The target, a GyrI-like domain-containing protein from Lactococcus: MNYTITHIPEDYKMTAFGITFEDFNDWAGNAQKTAQLKQSIIENGALAELAKKSDGQIYQINYATEAGARRGFGVMGSFSEVANTDVFEFLAGDYLVFEMTGDDKNTLADQLTGYVFGQALSEISEWQYIGPSNATAVTENPNGTFTATMTLRAQKVEA

The starting design, a 65-residue minibinder: MSEEEEEEIEEEIEEAIEMIERFISHVGKKGRNSPYYWDFMNFAAVILSYLLWLLRAVREARRRR

A model of the two together, with the target as the first chain:
């Protein structure tokens, strides 16, 4: 149950490639579609080119549009000229910040998601996740391990 | 859409959020050893975000009336 709180004073934009979750009963299929998207945009260079427009940090993002519930990969900033992306907002407010260190950069974000949603959020009575989006970054540490950092907009629960 | 319909939809979304939060918590306590655990929790992160987005959209529509 280790977390920190940070305050973000203004809304900010993100730009992401994403897929829509269409079959809510097929969790493995949605995971496969997410992995296929990621592989595609890495192999064709589109993700790296998007990252260059920003600060280089890639996020795994759970978000929504009028098209539905989406999962994707993107960057901070608004780059509406980039084809096949969504531009959307993360809202100003208080954010819970969770971290996890591990050896496998390809699965660490999913592991942190499982910890946060499966355990940590239910143990934190002082804060309620209010969305609408969440984002996870994975960074390489000097010793070759990785740290995933997940941010969730939250509201303090009044007693 | 009428004010009454919007209020009813908002309440239904709130109930859906509460129900899925309880279900996520239950799976987190009882289902951690499932081969589908990570797939489920990653799905849950997306769906809960979507419901929260819908809730915000309805609340904003009601404020503009």
């Amino acid at each position: 149950m280790n977390y920190t709180i940070t305050h973000i004073p203004e809304d900010y934009k993100m730009t992401a490639f994403g897929i829509t979750f269409e079959d809510f009963n097929d969790w493995a299929g949605n995971a496969q579609k997410t992995a296929q998207l990621k592989q595609s945009i890495i192999e064709n260079g589109a993700l790296a080119e998007l990252a260059k427009k920003s600060d280089g940090q890639i996020y795994q993002i759970n978000y929504a549009t009028e098209a539905g519930a989406r999962r994707g990969f993107g960057v901070m900033g608004s780059f509406s000229e980039v084809a096949n992306t969504d531009v959307f907002e993360f809202l100003a407010g208080d954010y819970l910040v969770f971290e996890m260190t591990g050896d496998d950069k390809n699965t660490l974000a999913d592991q942190l998601t499982g910890y946060v949603f499966g355990q940590a959020l239910s143990e934190i009575s002082e804060w309620q996740y209010i969305g609408p989006s969440n984002a996870t970054a994975v960074t390489e540490n000097p010793n070759g391990t990785f740290t995933a950092t997940m941010t969730l907009r939250a509201q303090k629960v009044e007693a | 859409m009428s004010e009454e319909e919007e209020e009813e939809i908002e309440e239904e979304i709130e109930e859906a959020i509460e129900m899925i939060e309880r279900f996520i918590s239950h799976v987190g306590k009882k289902g951690r050893n499932s081969p589908y655990y990570w797939d489920f929790m990653n799905f849950a992160a997306v769906i809960l975000s979507y419901l929260l987005w819908l809730l915000r959209a309805v609340r904003e529509a009601r404020r503009r009336r």

The binder laid its second helix across a site built from the target's helices, strands and loops. Along one side lay the target's aromatic Phe21, Phe24 and Trp27. Along another ran a helix bearing Asp110, Gly114, Phe117 and Gly118, with the stretch from Tyr129 to Asn134 nearby. Strand residues such as Asn62, Ala69 and Arg71 also met this helix, while the binder's first helix and connecting loop reached the target around Phe117 and Gln119.

All the structures and effects described here come from computer predictions, and real binding may differ.

The first mutant carried D39L, and was predicted to rank above the starting design as a binder. Asp39, on the binder's second helix, had rested against the target's Trp27. Leucine kept that contact and reached Ala28 as well. An aromatic ring and a methyl group offer little to a charged carboxylate, so a greasy side chain was probably the better match. This became the best design so far.

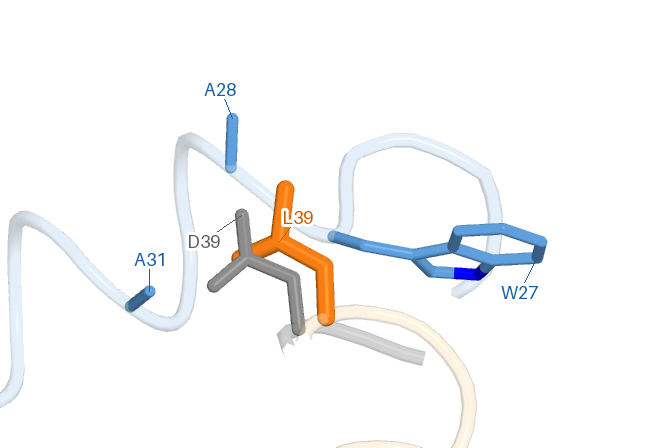
D39L beside the target's Trp27, Ala28 and Ala31, with the old side chain in gray, the new one in orange and target residues in blue. Dashes in these pictures mark polar contacts in a single prediction; the text counts only contacts that most of the models share.

L52R was likely to be highly detrimental to binding. Further along the same helix, Leu52 had lain against the target's Tyr129, Ile130 and Gly131. Arginine hydrogen-bonded to the Tyr129 backbone and touched Pro132, but no longer packed against Tyr129, and the binder's Ser49 lost its bond to the target's Asn134. The new polar contact apparently could not pay for putting a charge on this largely nonpolar patch.

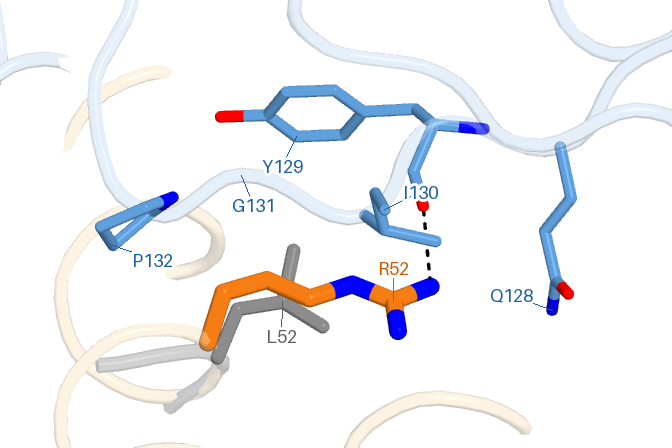
L52R with the target's Gln128, Tyr129, Ile130, Gly131 and Pro132.

With Y37M, the binder's engagement with the target was expected to be badly impaired. Tyr37, early in the second helix, had only grazed the target's Gly114 and Gly118, and methionine made no lasting contact. The binder's Arg32 also lost its hydrogen bond to the target's Gln119. So light a contact hardly explains the size of the drop, though the ring may have helped hold this end of the binder in place.

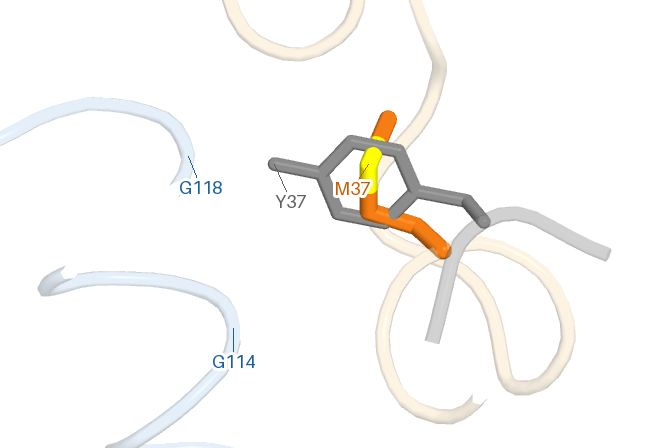
Y37M near the target's Gly114 and Gly118.

A mutant combining Y36F, I47L and L48I, all in the second helix, likely ranked below the best design so far. Its contacts looked unchanged: position 36 still brushed the target's Trp27, position 47 met Phe24, and position 48 met Phe117 and Tyr129. Leucine and isoleucine branch at different points, which can matter in a snug fit, but the contacts did not explain the loss or single out a swap.

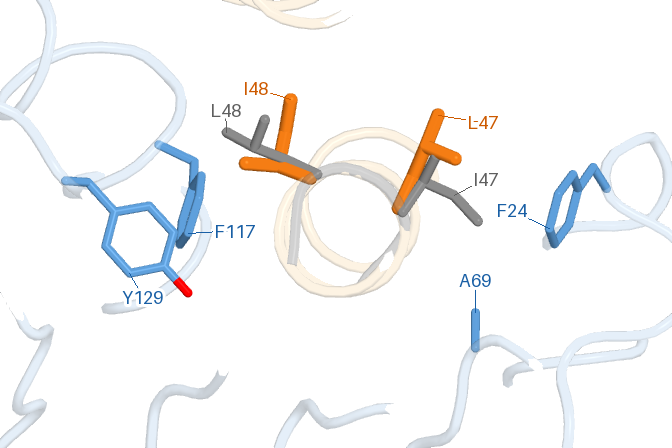
I47L and L48I with the target's Phe24, Ala69, Phe117 and Tyr129.

R56P was predicted to be very harmful to binding. The binder's Arg56 had leaned on the target's Leu91, although it also sat near the like charge of Arg153. With proline there, the binder could not be placed on the target with any confidence. Proline has no backbone NH to donate within a helix, so it probably disrupted the helix that carried most of the interface.

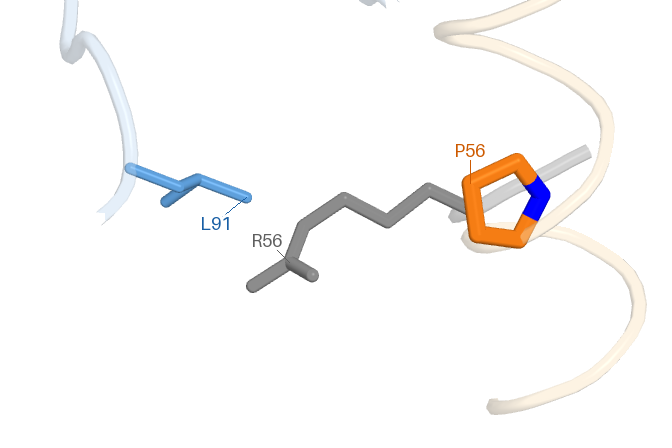
R56P beside the target's Leu91.

When the binder took on A45P, its modelled engagement weakened sharply. Ala45 had sat against the target's Phe117, in the middle of the binding helix. Proline kept that contact and added Thr113, but the binder's Asn42 stopped packing on the target's Arg71, and Ser49 lost its bond to Tyr129. A distorted helix would plausibly outweigh any extra surface touched.

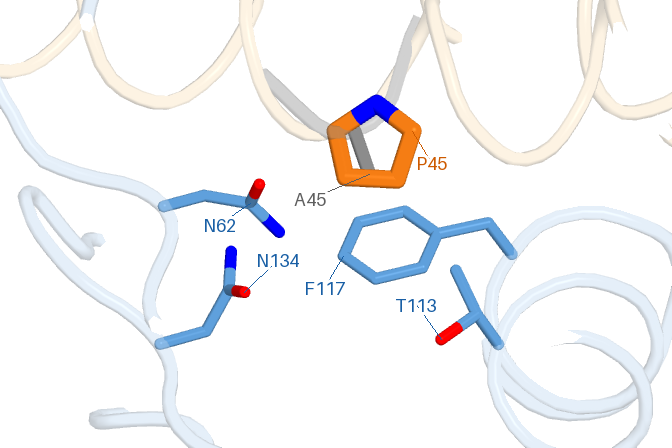
A45P among the target's Asn62, Thr113, Phe117 and Asn134.

With E21A, the binder likely ranked far below the best design so far. Glu21, on its first helix, had only skimmed the target's Gln128, and alanine had no stable contact. Over on the second helix, Ser49 traded its hydrogen bonds to the target's Tyr129 and Asn134 for bonds to the backbone of Asn62 and Pro132. That suggests a shift in how the binder sat, though why this swap would cause one was unclear.

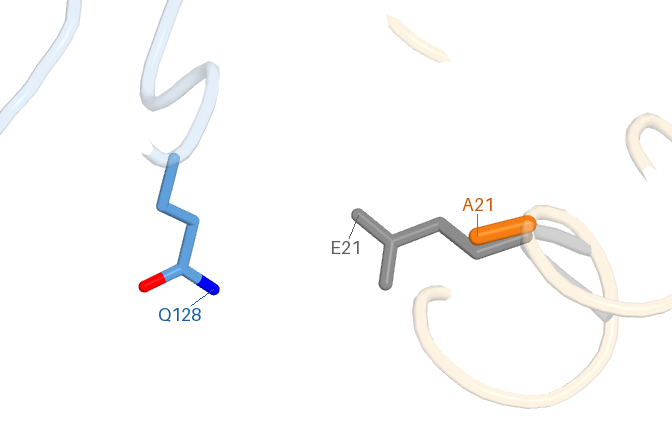
E21A near the target's Gln128.

F43N was likely to benefit binding. The binder's Phe43 had nestled among the target's Phe21, Phe24 and Trp27, seemingly a natural home for a ring. Asparagine still packed against Phe21 and Trp27, and added hydrogen bonds to the Trp27 backbone and to Asn30. Meanwhile the binder's Tyr50 picked up the contact with Phe24. A smaller amide may have used the polar groups bordering this aromatic cluster while easing crowding within it. This mutant, carrying D39L and F43N, became the best design so far.

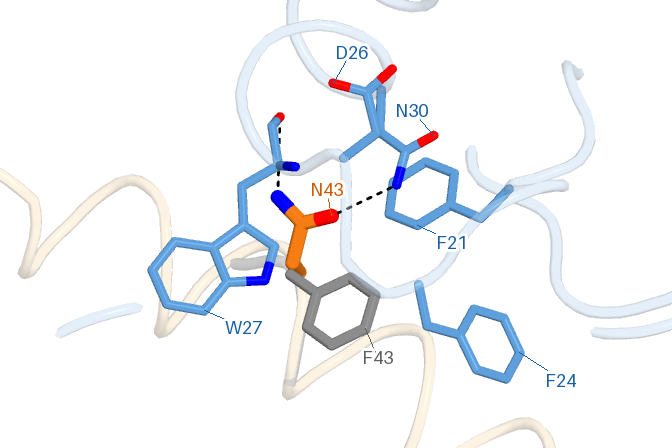
F43N with the target's Phe21, Phe24, Asp26, Trp27 and Asn30.

With M41V, engagement was predicted to suffer. The binder's Met41 had stretched over the target's Gly114 and Gly118, where the absence of side chains leaves room for a long neighbor. Valine touched Gly114 and Phe117 but fell short of Gly118, and the binder's Ser49 lost its bonds to Tyr129 and Asn134. A short, branched residue was probably a poorer cover for this flat surface.

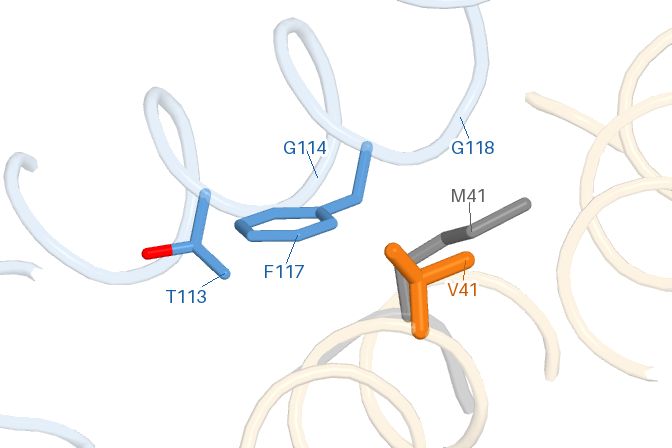
M41V against the target's Thr113, Gly114, Phe117 and Gly118.

L52A put the binder far below the best design so far in predicted binding. Alanine touched the target's Gly131 and Pro132 but gave up leucine's contacts with Tyr129 and Ile130, and the binder's Leu48 came away from Tyr129 too. Taken with the arginine result, this suggests that position 52 needed both bulk and a nonpolar character.

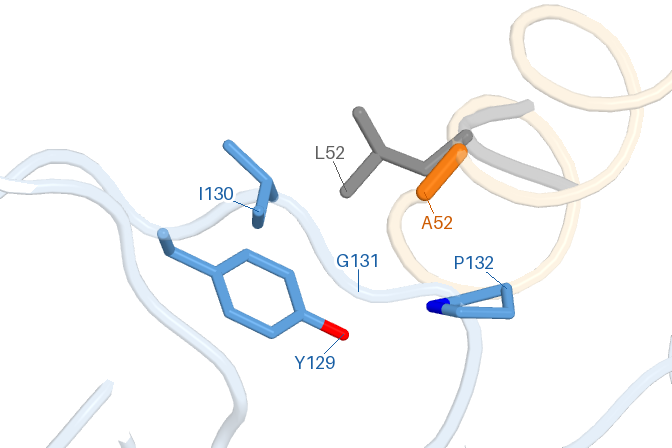
L52A with the target's Tyr129, Ile130, Gly131 and Pro132.

Y50S was likely detrimental to binding. The ring of the binder's Tyr50 had spanned the target's Phe24, Ala64, Gly68 and Ala69, whereas serine reached only Ala69. Both side chains carry a hydroxyl, so the loss probably came from the missing ring, which had covered a broad patch of mostly small residues.

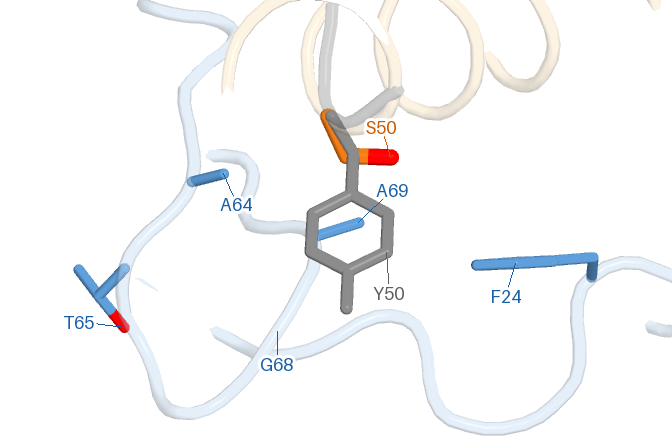
Y50S with the target's Phe24, Ala64, Thr65, Gly68 and Ala69.

If the binder took on S49T, its engagement was expected to be preserved. Threonine kept serine's hydrogen bonds to the target's Tyr129 and Asn134, and added packing against Asn62 and Ser133. There seemed to be room for the extra methyl group, but no clear reward for it, and the swap was not kept at this point.

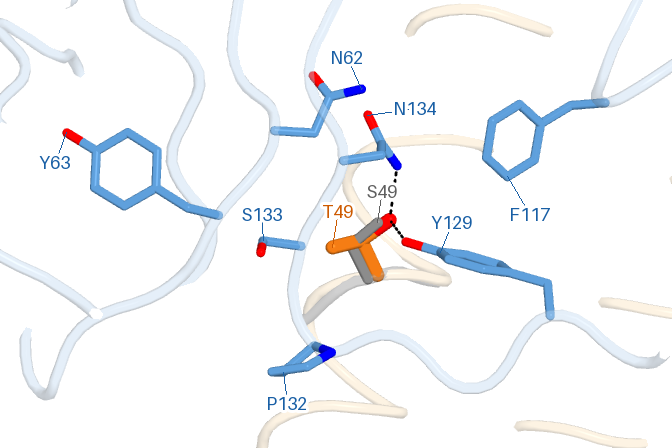
S49T among the target's Asn62, Tyr63, Phe117, Tyr129, Pro132, Ser133 and Asn134.

With F23T, W38I and S49T together, the binder likely ranked above the best design so far. Position 23, on the first helix, had no regular contact with the target before or after. On the second helix, Trp38 had lain against the target's Gln111 and Gly114, while the smaller isoleucine settled against Asp110. Thr49 made the same contacts as before. Since S49T alone had been neutral, the gain may have come from replacing one or both of the large aromatics, but their effects could not be separated. All three swaps joined D39L and F43N in the best design so far.

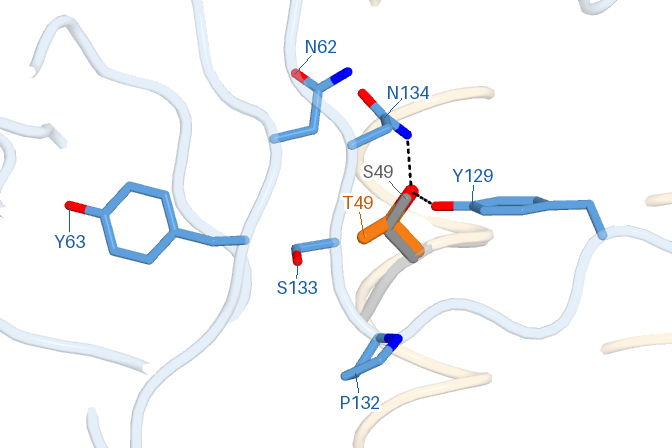
S49T, one of this mutant's swaps, with the target's Asn62, Tyr63, Tyr129, Pro132, Ser133 and Asn134.

The combination of R22K, F40Y and N42G was predicted to hurt binding. The binder's position 22 stayed clear of the target, and position 40 packed against Trp27 with either ring. The visible change was at Asn42, which had hydrogen-bonded to the target's Arg71 and the Asp110 backbone while packing against both residues and Thr113. Glycine managed only a backbone bond to Arg71, and it also tends to loosen helices. That made N42G the likeliest cause, although it was not tested alone.

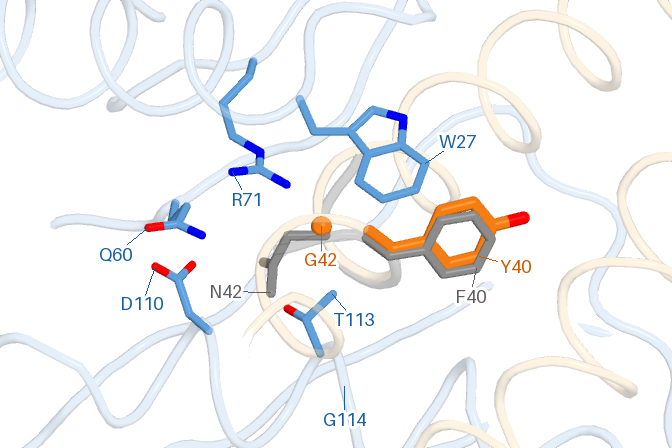
N42G and F40Y with the target's Trp27, Gln60, Arg71, Asp110, Thr113 and Gly114.

With E21A, I24Q and G28S in its first helix, the binder's engagement was likely impaired. Ala21 again lost the faint contact with the target's Gln128. The binder's Ile24 and Gly28 had only brushed the target, and their replacements formed hydrogen bonds, Gln24 to the backbone of Phe117 and Ser28 to that of Gly118. However, the binder's Met41 lost contact with Phe117, and Tyr50 with the target's Phe24. Because E21A had already fared badly alone in an earlier design, the other swaps could not be judged from this result.

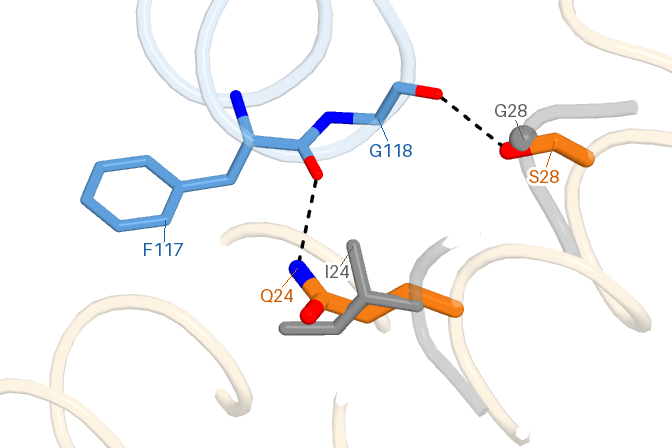
I24Q and G28S beside the target's Phe117 and Gly118.

With A57K, the binder was predicted to rank alongside the best design so far. Ala57, late in the second helix, had no persistent contact, and lysine just reached the target's Glu66. Opposite charges at a rim are often too exposed to water to add much, which may have been the case here. The swap was set aside.

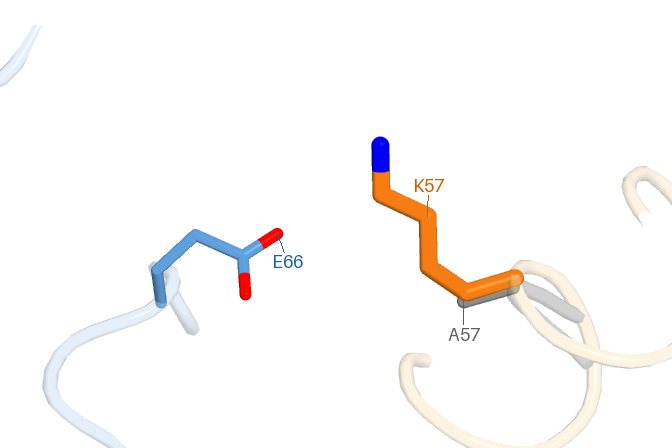
A57K near the target's Glu66.

I24S was likely to be strongly detrimental to binding. Like the binder's Ile24 before it, serine made only glancing contact with the target's Phe117 and Gly118. But the binder's Met41 lost its packing on Phe117, just as it had in the mutant containing I24Q. A nonpolar residue at position 24 may have supported the binding helix from alongside, a role that its slight contact with the target would not reveal.

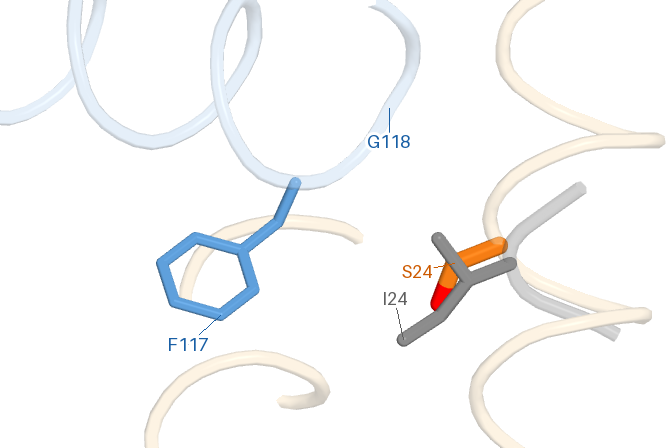
I24S beside the target's Phe117 and Gly118.

When the binder took on the reverse swap T49S, its modelled engagement was preserved. Serine lost the packing against the target's Asn62 and Ser133 but held the hydrogen bonds to Tyr129 and Asn134. This agreed with the earlier comparison, suggesting that the methyl group was optional. Threonine stayed.

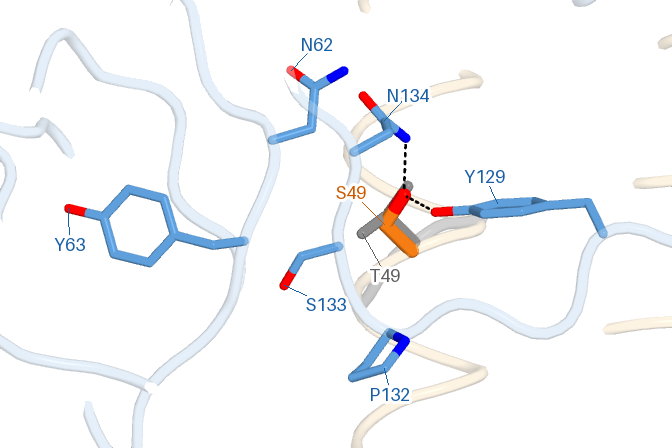
T49S with the target's Asn62, Tyr63, Tyr129, Pro132, Ser133 and Asn134.

The best design overall carried F23T, W38I, D39L, F43N and S49T. It had a confidently modelled interface and was predicted to bind far better than the starting design.

Its sequence: MSEEEEEEIEEEIEEAIEMIERTISHVGKKGRNSPYYILFMNNAAVILTYLLWLLRAVREARRRR

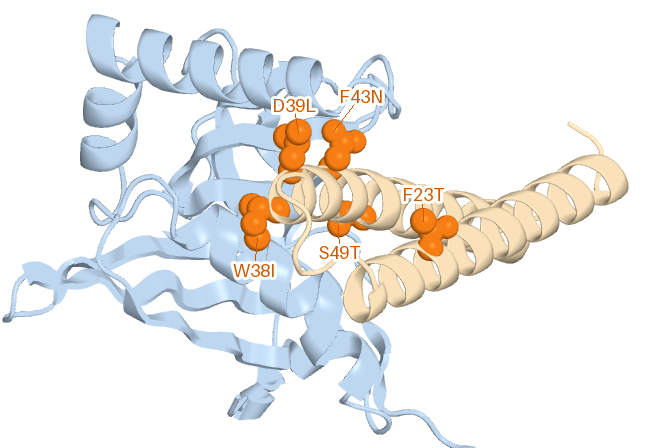
The whole final complex, with the target in pale blue, the binder in pale orange and the side chains that differ from the start as orange spheres.

For this target, the predictions favor an unbroken helix with well-sized nonpolar side chains. On the binder, that means leucine at 39 against the target's Trp27 and Ala28, a long methionine at 41 over Gly114 and Gly118, a ring at 50 across Ala64, Gly68 and Ala69, and leucine at 52 against Tyr129 and Ile130. The binder's Val46 and Trp53 also made broad contacts, though neither was varied.

Polar residues are favored at particular spots. Serine or threonine at binder position 49 can bond to the target's Tyr129 and Asn134, and asparagine at 42 probably suits Arg71 and Asp110. At 43, asparagine is preferred to phenylalanine, although its hydrogen bonds did not persist in the final model and its smaller size may matter as much.

The predictions argue against proline at binder positions 45 and 56, arginine at 52, and shrinking the side chains at 41, 50 or 52. They also favor keeping the binder's Glu21, Ile24 and Tyr37, each of which touched the target only lightly, yet gave a large predicted loss when replaced on its own.